The target was thioredoxin-2-like isoform X1 from Paramacrobiotus metropolitanus.

Target sequence: MPSPQDIPSRGSMERLLSTAGNDLIIAEFYVNWCGNCTKIAPAYEEMAQKYGNNAQFVKVDLDKTGDIHPEYGVTSTVSPTFVFIKNGVAIDRFQGSNARMLEAAIQRHV

Starting minibinder sequence: MSEEEELEEELEEYKEQLKDYFGSLMYMLKKVKDPKLKAELEAQDETMNAGTMSIFGGKLPLKVIVALLKPLMKEAKKSLKELEKEFKEDQQ

The predicted pose of the binder on its target:
Amino acid sequence: MPSPQDIPSRGSMERLLSTAGNDLIIAEFYVNWCGNCTKIAPAYEEMAQKYGNNAQFVKVDLDKTGDIHPEYGVTSTVSPTFVFIKNGVAIDRFQGSNARMLEAAIQRHV
Amino acid sequence: MSEEEELEEELEEYKEQLKDYFGSLMYMLKKVKDPKLKAELEAQDETMNAGTMSIFGGKLPLKVIVALLKPLMKEAKKSLKELEKEFKEDQQ
């Protein structure tokens, strides 16, 4: 059962990007003390299952990974940010906790 | 230990409390049977998201953030305790 993979460090993220080939990577940037992040987590898990053959789903805890978020344009600490990455380049961003809007964003890229 | 280090430790304690708070609300929202209680849980979740966005969404100094979190968490703990009591009755 695919579920979003935890990315524990900058090095792990760089390794993922370097080995992804042409895969679409969807990365959630969050903190575990954010209510809207907690609220969207089950839906994100369902989307990872539904679209797991079309993209690699990962999640990045901003409190654990330090300062990797400037490279991806992540600016919020109390709202989740989803970054769409292909060939090492951020090709789209979605900030928010509306599951229907997140899924629409995913569908545009899969 | 400096004042800033003490404030940072206090902030980390509040972050842990917020994590537990939102986790508890999500658990109850997933399981609740009574629609009136569900509405109360949703309202509390919305209130706390708004409160934390007000505190963390800008560029407030650490000292101000901690000062605002103290009354927020005091009220949050009180409300959660009351909701958990109602939830226990809902689940019998």

All structures and effects on binding described here came from computational prediction, not from laboratory measurement.

In the first design, the mutations K19->Y, N49->T and F56->I greatly reduced predicted affinity relative to the starting binder. Originally, binder K19 and F56 lay against target W33, while binder N49 donated or accepted a hydrogen bond at the backbone of target N36. The shorter, branched threonine and isoleucine may have lacked the reach for these contacts, but the variant could not be placed reliably on the target. The starting binder remained the running best.

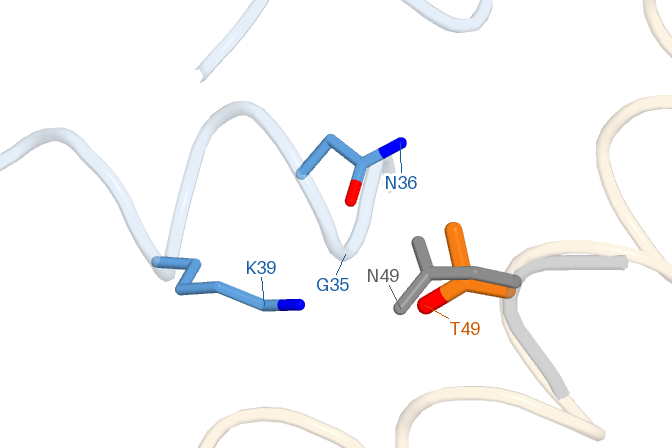
Binder N49->T is overlaid on the earlier pose, with the old side chain gray, the new one orange, and target G35, N36 and K39 blue. Here and below, any dashes link polar atoms that lie close in one sampled model; the text goes by what most predictions agree on, which may be fewer bonds.

The design with F22->Y, N49->D and F56->Y was predicted to bind far less strongly than the running best. Binder F22 had rested on target C34 and G35, and binder F56 on target W33 and V78. No dependable complex emerged. Adding hydroxyls to both rings and a charge at position 49 plausibly made this surface harder to bury.

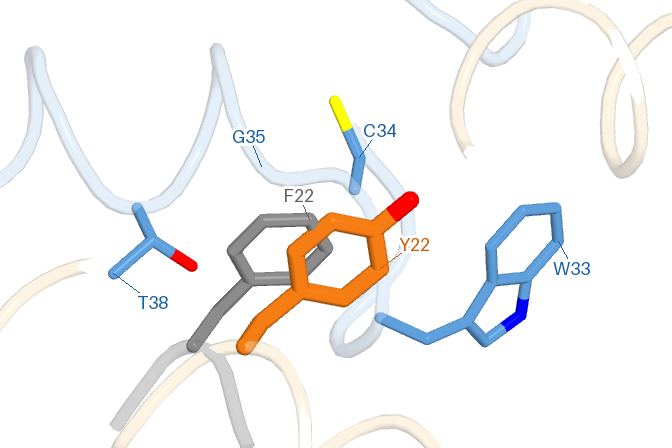
Binder F22->Y is shown with target W33, C34, G35 and T38.

Carrying K15->E, D45->R and F56->L, the modelled complex appeared much less stable than the running best. Binder D45 had formed a salt bridge with target K39, so arginine would have brought like charges together. The other mutations altered two binder side chains that touched target W33. With the new binding geometry uncertain, any of these could have been responsible.

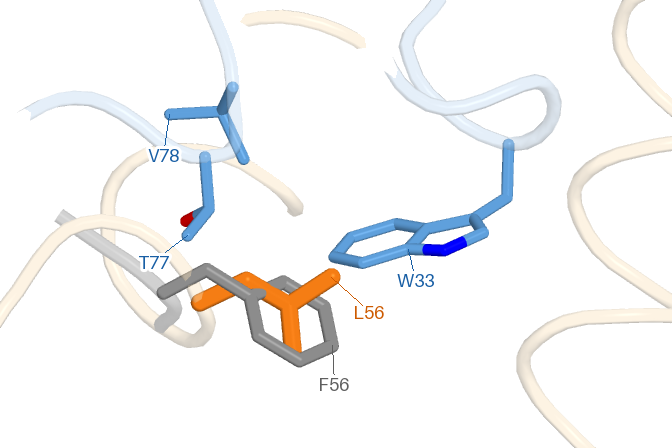
Binder F56->L is superimposed on the earlier pose beside target W33, T77 and V78.

When placed in the running best, N49->Q and G57->A seemed highly unfavorable to predicted binding. Binder N49 had sat against target G35 while bonding to the N36 backbone, and binder G57 had grazed target V78. Each mutation added a carbon, perhaps where there was little room, although no trustworthy arrangement was obtained to confirm this.

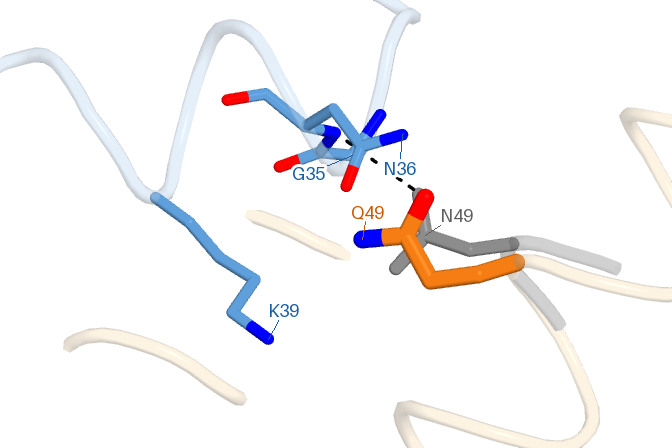
Binder N49->Q appears with target G35, N36 and K39.

The mutations L18->M, F22->H and F56->L sharply lowered predicted affinity. The original binder residues had made a hydrophobic surface against target W33, C34, G35 and V78, and the variant had no well-defined position on the target. A more polar ring at 22, a more flexible chain at 18 and the loss of the ring at 56 may together have loosened that fit.

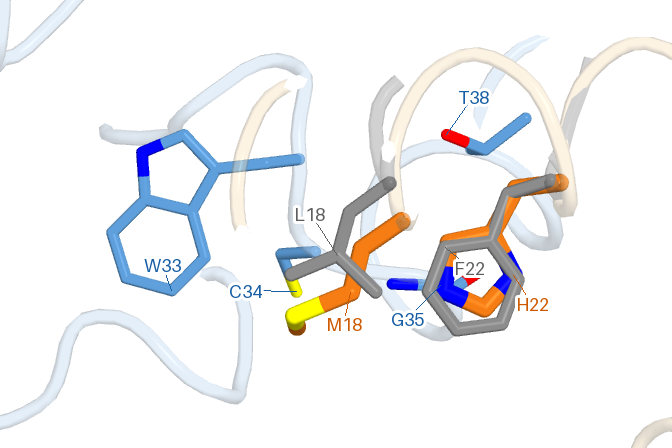
Binder F22->H and L18->M are shown near target W33, C34, G35 and T38.

The design with M26->Q and K30->A was predicted to bind more strongly than the running best. On the binder's first helix, Q26 lay against target T38 and K39 just as methionine had, and binder F22 gained a contact with target T38. An amide may have suited these polar neighbors better. Binder position 30 made no lasting contact before or after, though its contribution could not be excluded. Both mutations were carried forward.

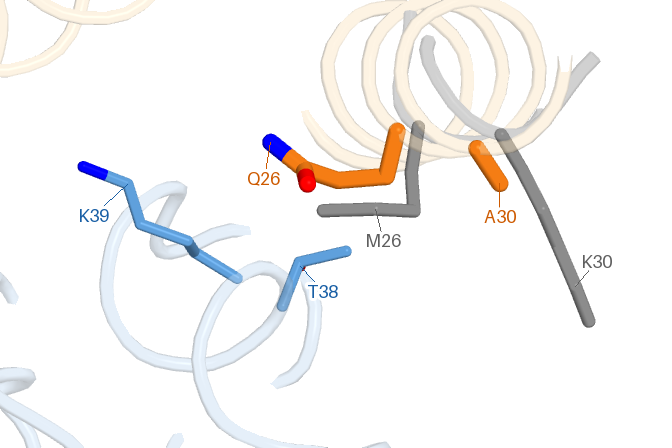
Binder M26->Q and K30->A are drawn with target T38 and K39.

With E6->R, Y21->F and G23->K, the modelled complex appeared more stable than the running best. Binder positions 6 and 21 had no persistent target contact, and position 23 only brushed target T38 as either glycine or lysine, so the contacts did not explain the gain. One possibility was that replacing a flexible glycine steadied the first helix. This design became the running best.

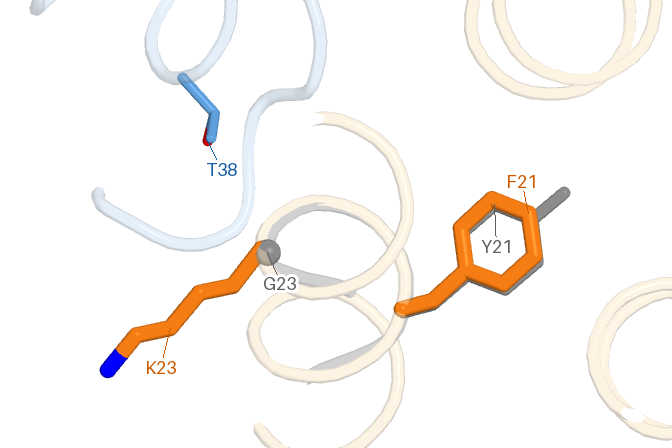
Binder G23->K and Y21->F are shown with target T38.

Introducing E12->A, E13->K and M53->E seemed favorable to predicted binding. On the binder's second helix, E53 kept the contact that methionine had made with target V78, while binder F56 lost its own contact with that valine. Glutamate may have laid its methylene groups against V78 while leaving its charge in water. Binder positions 12 and 13 did not consistently reach the target, but indirect effects remained possible. All three mutations were kept.

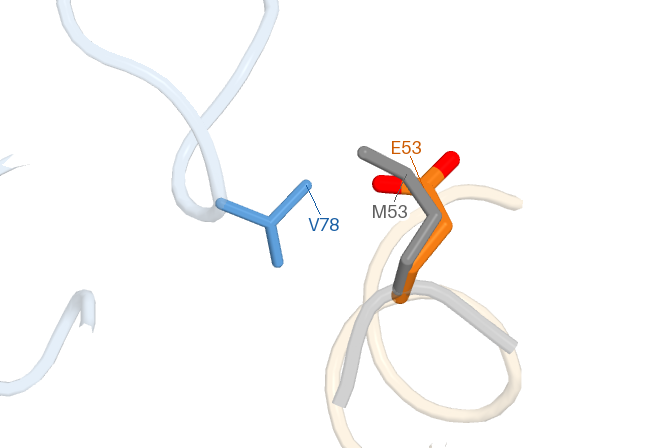
Binder M53->E appears beside target V78.

The mutations K19->V and G51->L reduced predicted affinity. Binder V19 still touched target N32 and W33, as lysine had, and binder position 51 had no regular target partner in either form. Lysine's long aliphatic stem may have covered the indole better, and valine is also less suited to a helix, but the unchanged contacts left the cause open. Neither mutation was retained.

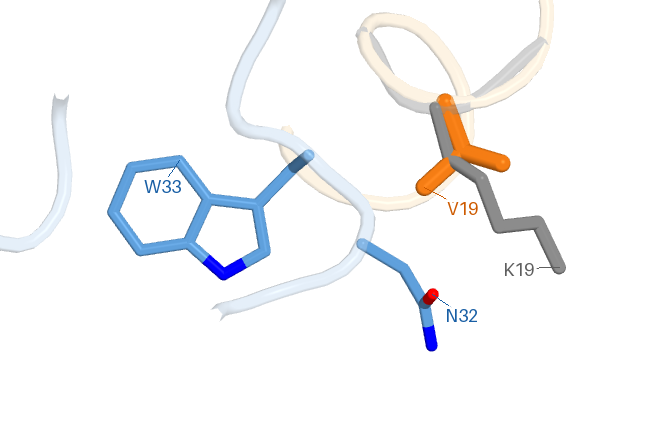
Binder K19->V is shown against target N32 and W33.

The design with L18->G, K19->L and E53->M was predicted to bind much more weakly than the running best. Binder L18 and K19 had both met target W33, and binder E53 had met target V78, but the variant's contacts could not be assigned. Glycine removed a hydrophobic side chain and probably weakened the helix, making it a plausible, though not isolated, cause.

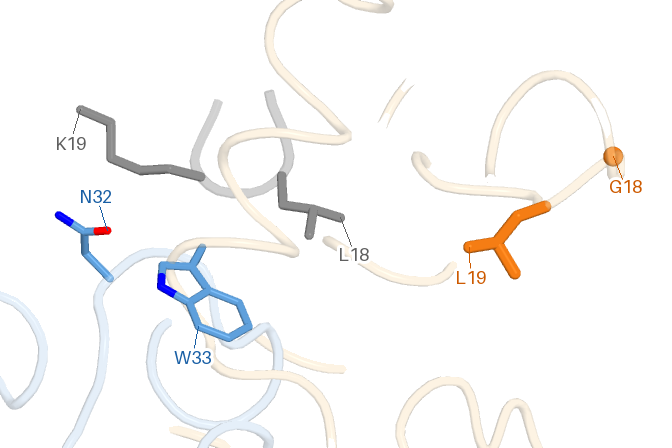
Binder K19->L and L18->G are overlaid on the earlier pose near target N32 and W33.

Carrying K15->I, L18->I and K19->M, the modelled complex appeared far less stable than the running best. All three binder positions had bordered target W33, and the variant found no convincing placement. Since every replacement was hydrophobic, the result suggested that nonpolar character alone was insufficient around this tryptophan, and that shape or the lysine charges also mattered.

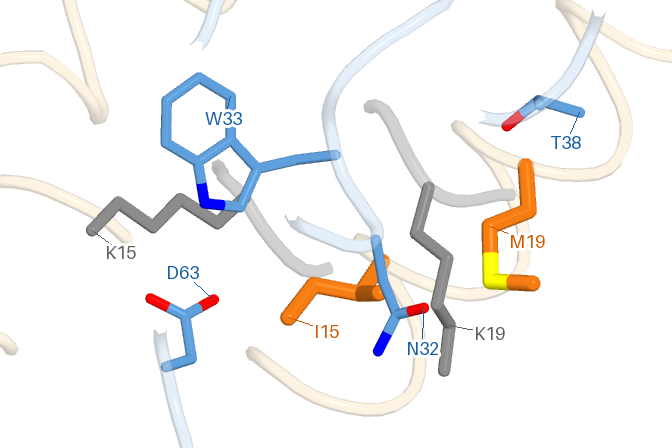
Binder K19->M and K15->I are drawn with target N32, W33, T38 and D63.

When placed in the running best, the reversions Q26->M and E53->M seemed strongly unfavorable to predicted binding. Binder M26 still met target T38 and K39, binder M53 still met target V78, and binder F56 even regained its V78 contact. Restoring a contact was therefore no guarantee of improvement. The loss implied that at least one of the polar residues, Q26 or E53, was valuable, without showing which. Both stayed in the running best.

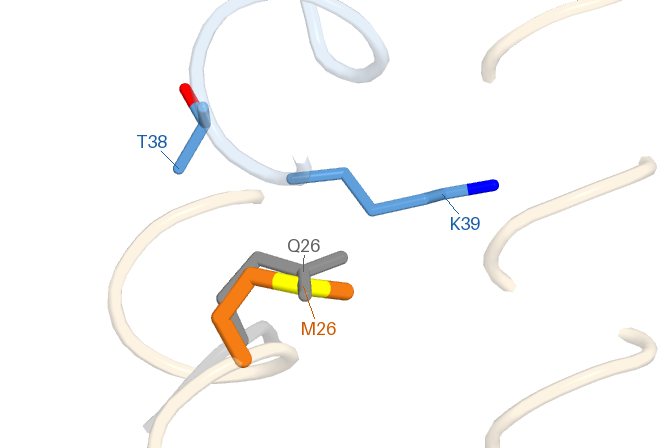
Binder Q26->M is shown beside target T38 and K39.

The mutations E46->D and L83->F were roughly neutral with respect to predicted affinity. Binder D46 made a glancing contact with target K39, where glutamate had made no sustained one, and position 83 on the binder's third helix stayed out of the interface. The new approach of opposite charges was perhaps too marginal to matter. The running best was unchanged.

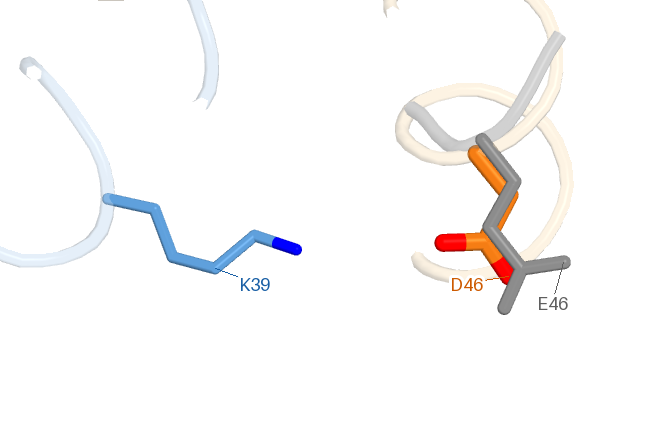
Binder E46->D appears with target K39.

The design with E9->K, F22->Y and T47->I was predicted to bind less strongly than the running best. By this stage binder F22 spanned target W33, C34, G35 and T38, and tyrosine kept all of these except W33. Binder N49 also lost both its contact with target G35 and its hydrogen bond to N36, and binder E53 parted from target V78. Because binder positions 9 and 47 had no stable target contacts, the added hydroxyl was the likeliest source of the disturbance, although it was not tested alone. The design was set aside.

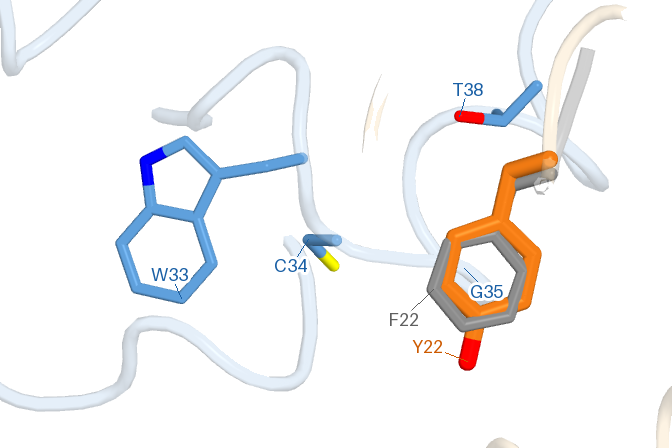
Binder F22->Y is drawn among target W33, C34, G35 and T38.

The mutations K15->W, L18->V and F56->S greatly reduced predicted affinity. Each replaced a binder residue that had leaned on target W33, and the resulting orientation was uncertain. Valine and serine offered less nonpolar surface, a loss that a bulky tryptophan at position 15 apparently could not repair.

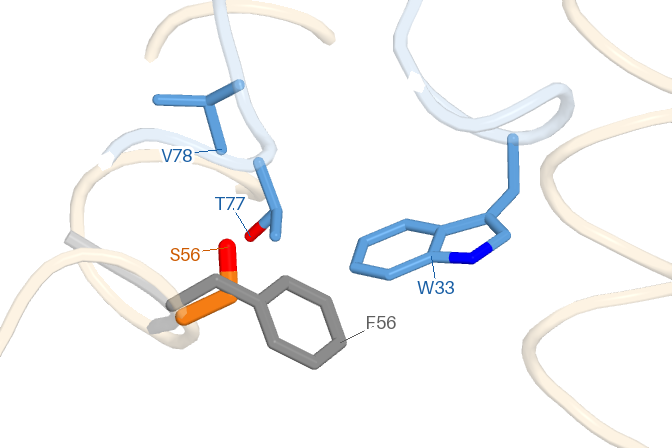
Binder F56->S is superimposed on the earlier pose with target W33, T77 and V78.

Introducing K15->R, N49->Q and F56->L seemed very unfavorable to predicted binding. Binder K15 and F56 had flanked target W33, and binder N49 had bonded to the backbone of target N36. Although each mutation preserved broad chemical character, no reliable binding mode remained, suggesting that side-chain length or shape mattered at one or more of these positions.

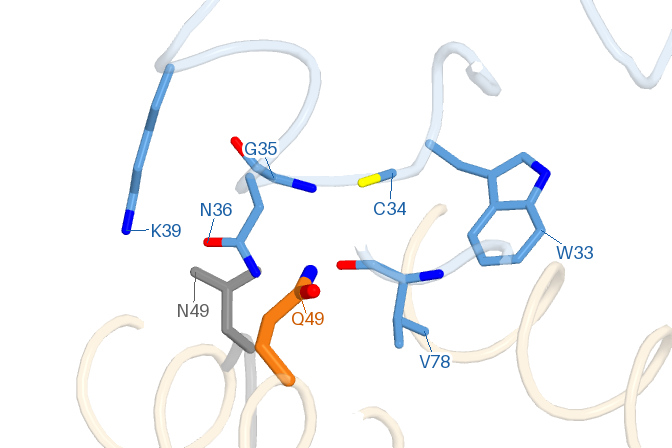
Binder N49->Q is shown with target W33, C34, G35, N36, K39 and V78.

The mutations E46->D and S79->K left predicted affinity about the same. Binder D46 again came into light contact with target K39, while binder position 79 engaged the target in neither form. This supported the inference that aspartate at 46 added little, perhaps because binder D45 already paired with that lysine. Neither mutation was adopted.

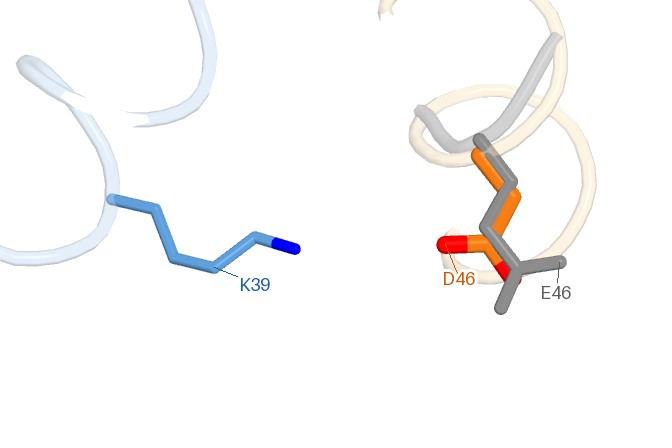
Binder E46->D is drawn next to target K39.

The design with F22->R, K23->F and E53->R was predicted to bind far less strongly than the running best. Binder F22 had covered target W33, C34, G35 and T38, binder K23 had skimmed T38, and binder E53 had adjoined target V78. The variant could not be positioned with confidence. Exchanging the central phenyl ring for a charged chain was probably costly, but the other mutations may have contributed.

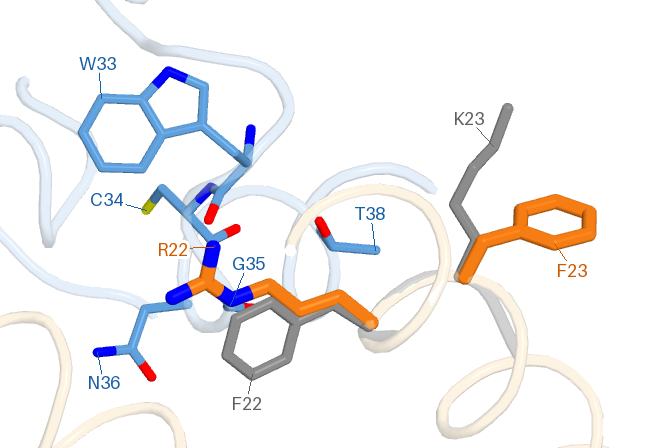
Binder F22->R and K23->F are overlaid on the earlier pose with target W33, C34, G35, N36 and T38.

The best design overall was thus the eighth, which had accumulated E6->R, E12->A, E13->K, Y21->F, G23->K, M26->Q, K30->A and M53->E. Its predicted binding was far better than that of the starting binder, and its interface was modelled with confidence.

Final sequence: MSEEERLEEELAKYKEQLKDFFKSLQYMLAKVKDPKLKAELEAQDETMNAGTESIFGGKLPLKVIVALLKPLMKEAKKSLKELEKEFKEDQQ

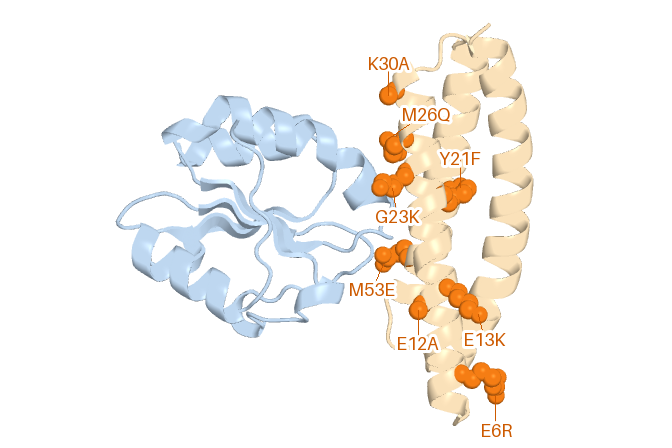
The whole final complex is shown with the target pale blue, the binder pale orange, and side chains that differ from the start as orange spheres.

For this target, the predictions favored a binder that surrounded target W33 with the long stems of K15 and K19, the aliphatic L18 and the aromatic F56, and that laid F22 across target W33, C34, G35 and T38. They favored keeping a short amide at binder position 49 for the backbone of target N36, and an acid at binder position 45 for target K39. Binder Q26, beside target T38 and K39, and binder E53, beside target V78, were preferred as a pair over methionines.

The predictions argued against reshaping the side chains around target W33, putting polar or charged groups at binder position 22, replacing binder N49, or reversing the charge of binder D45. Because mutations were always tested in groups, these cautions applied most firmly to the combinations tried, among which even conservative replacements around target W33 and N36 fared poorly.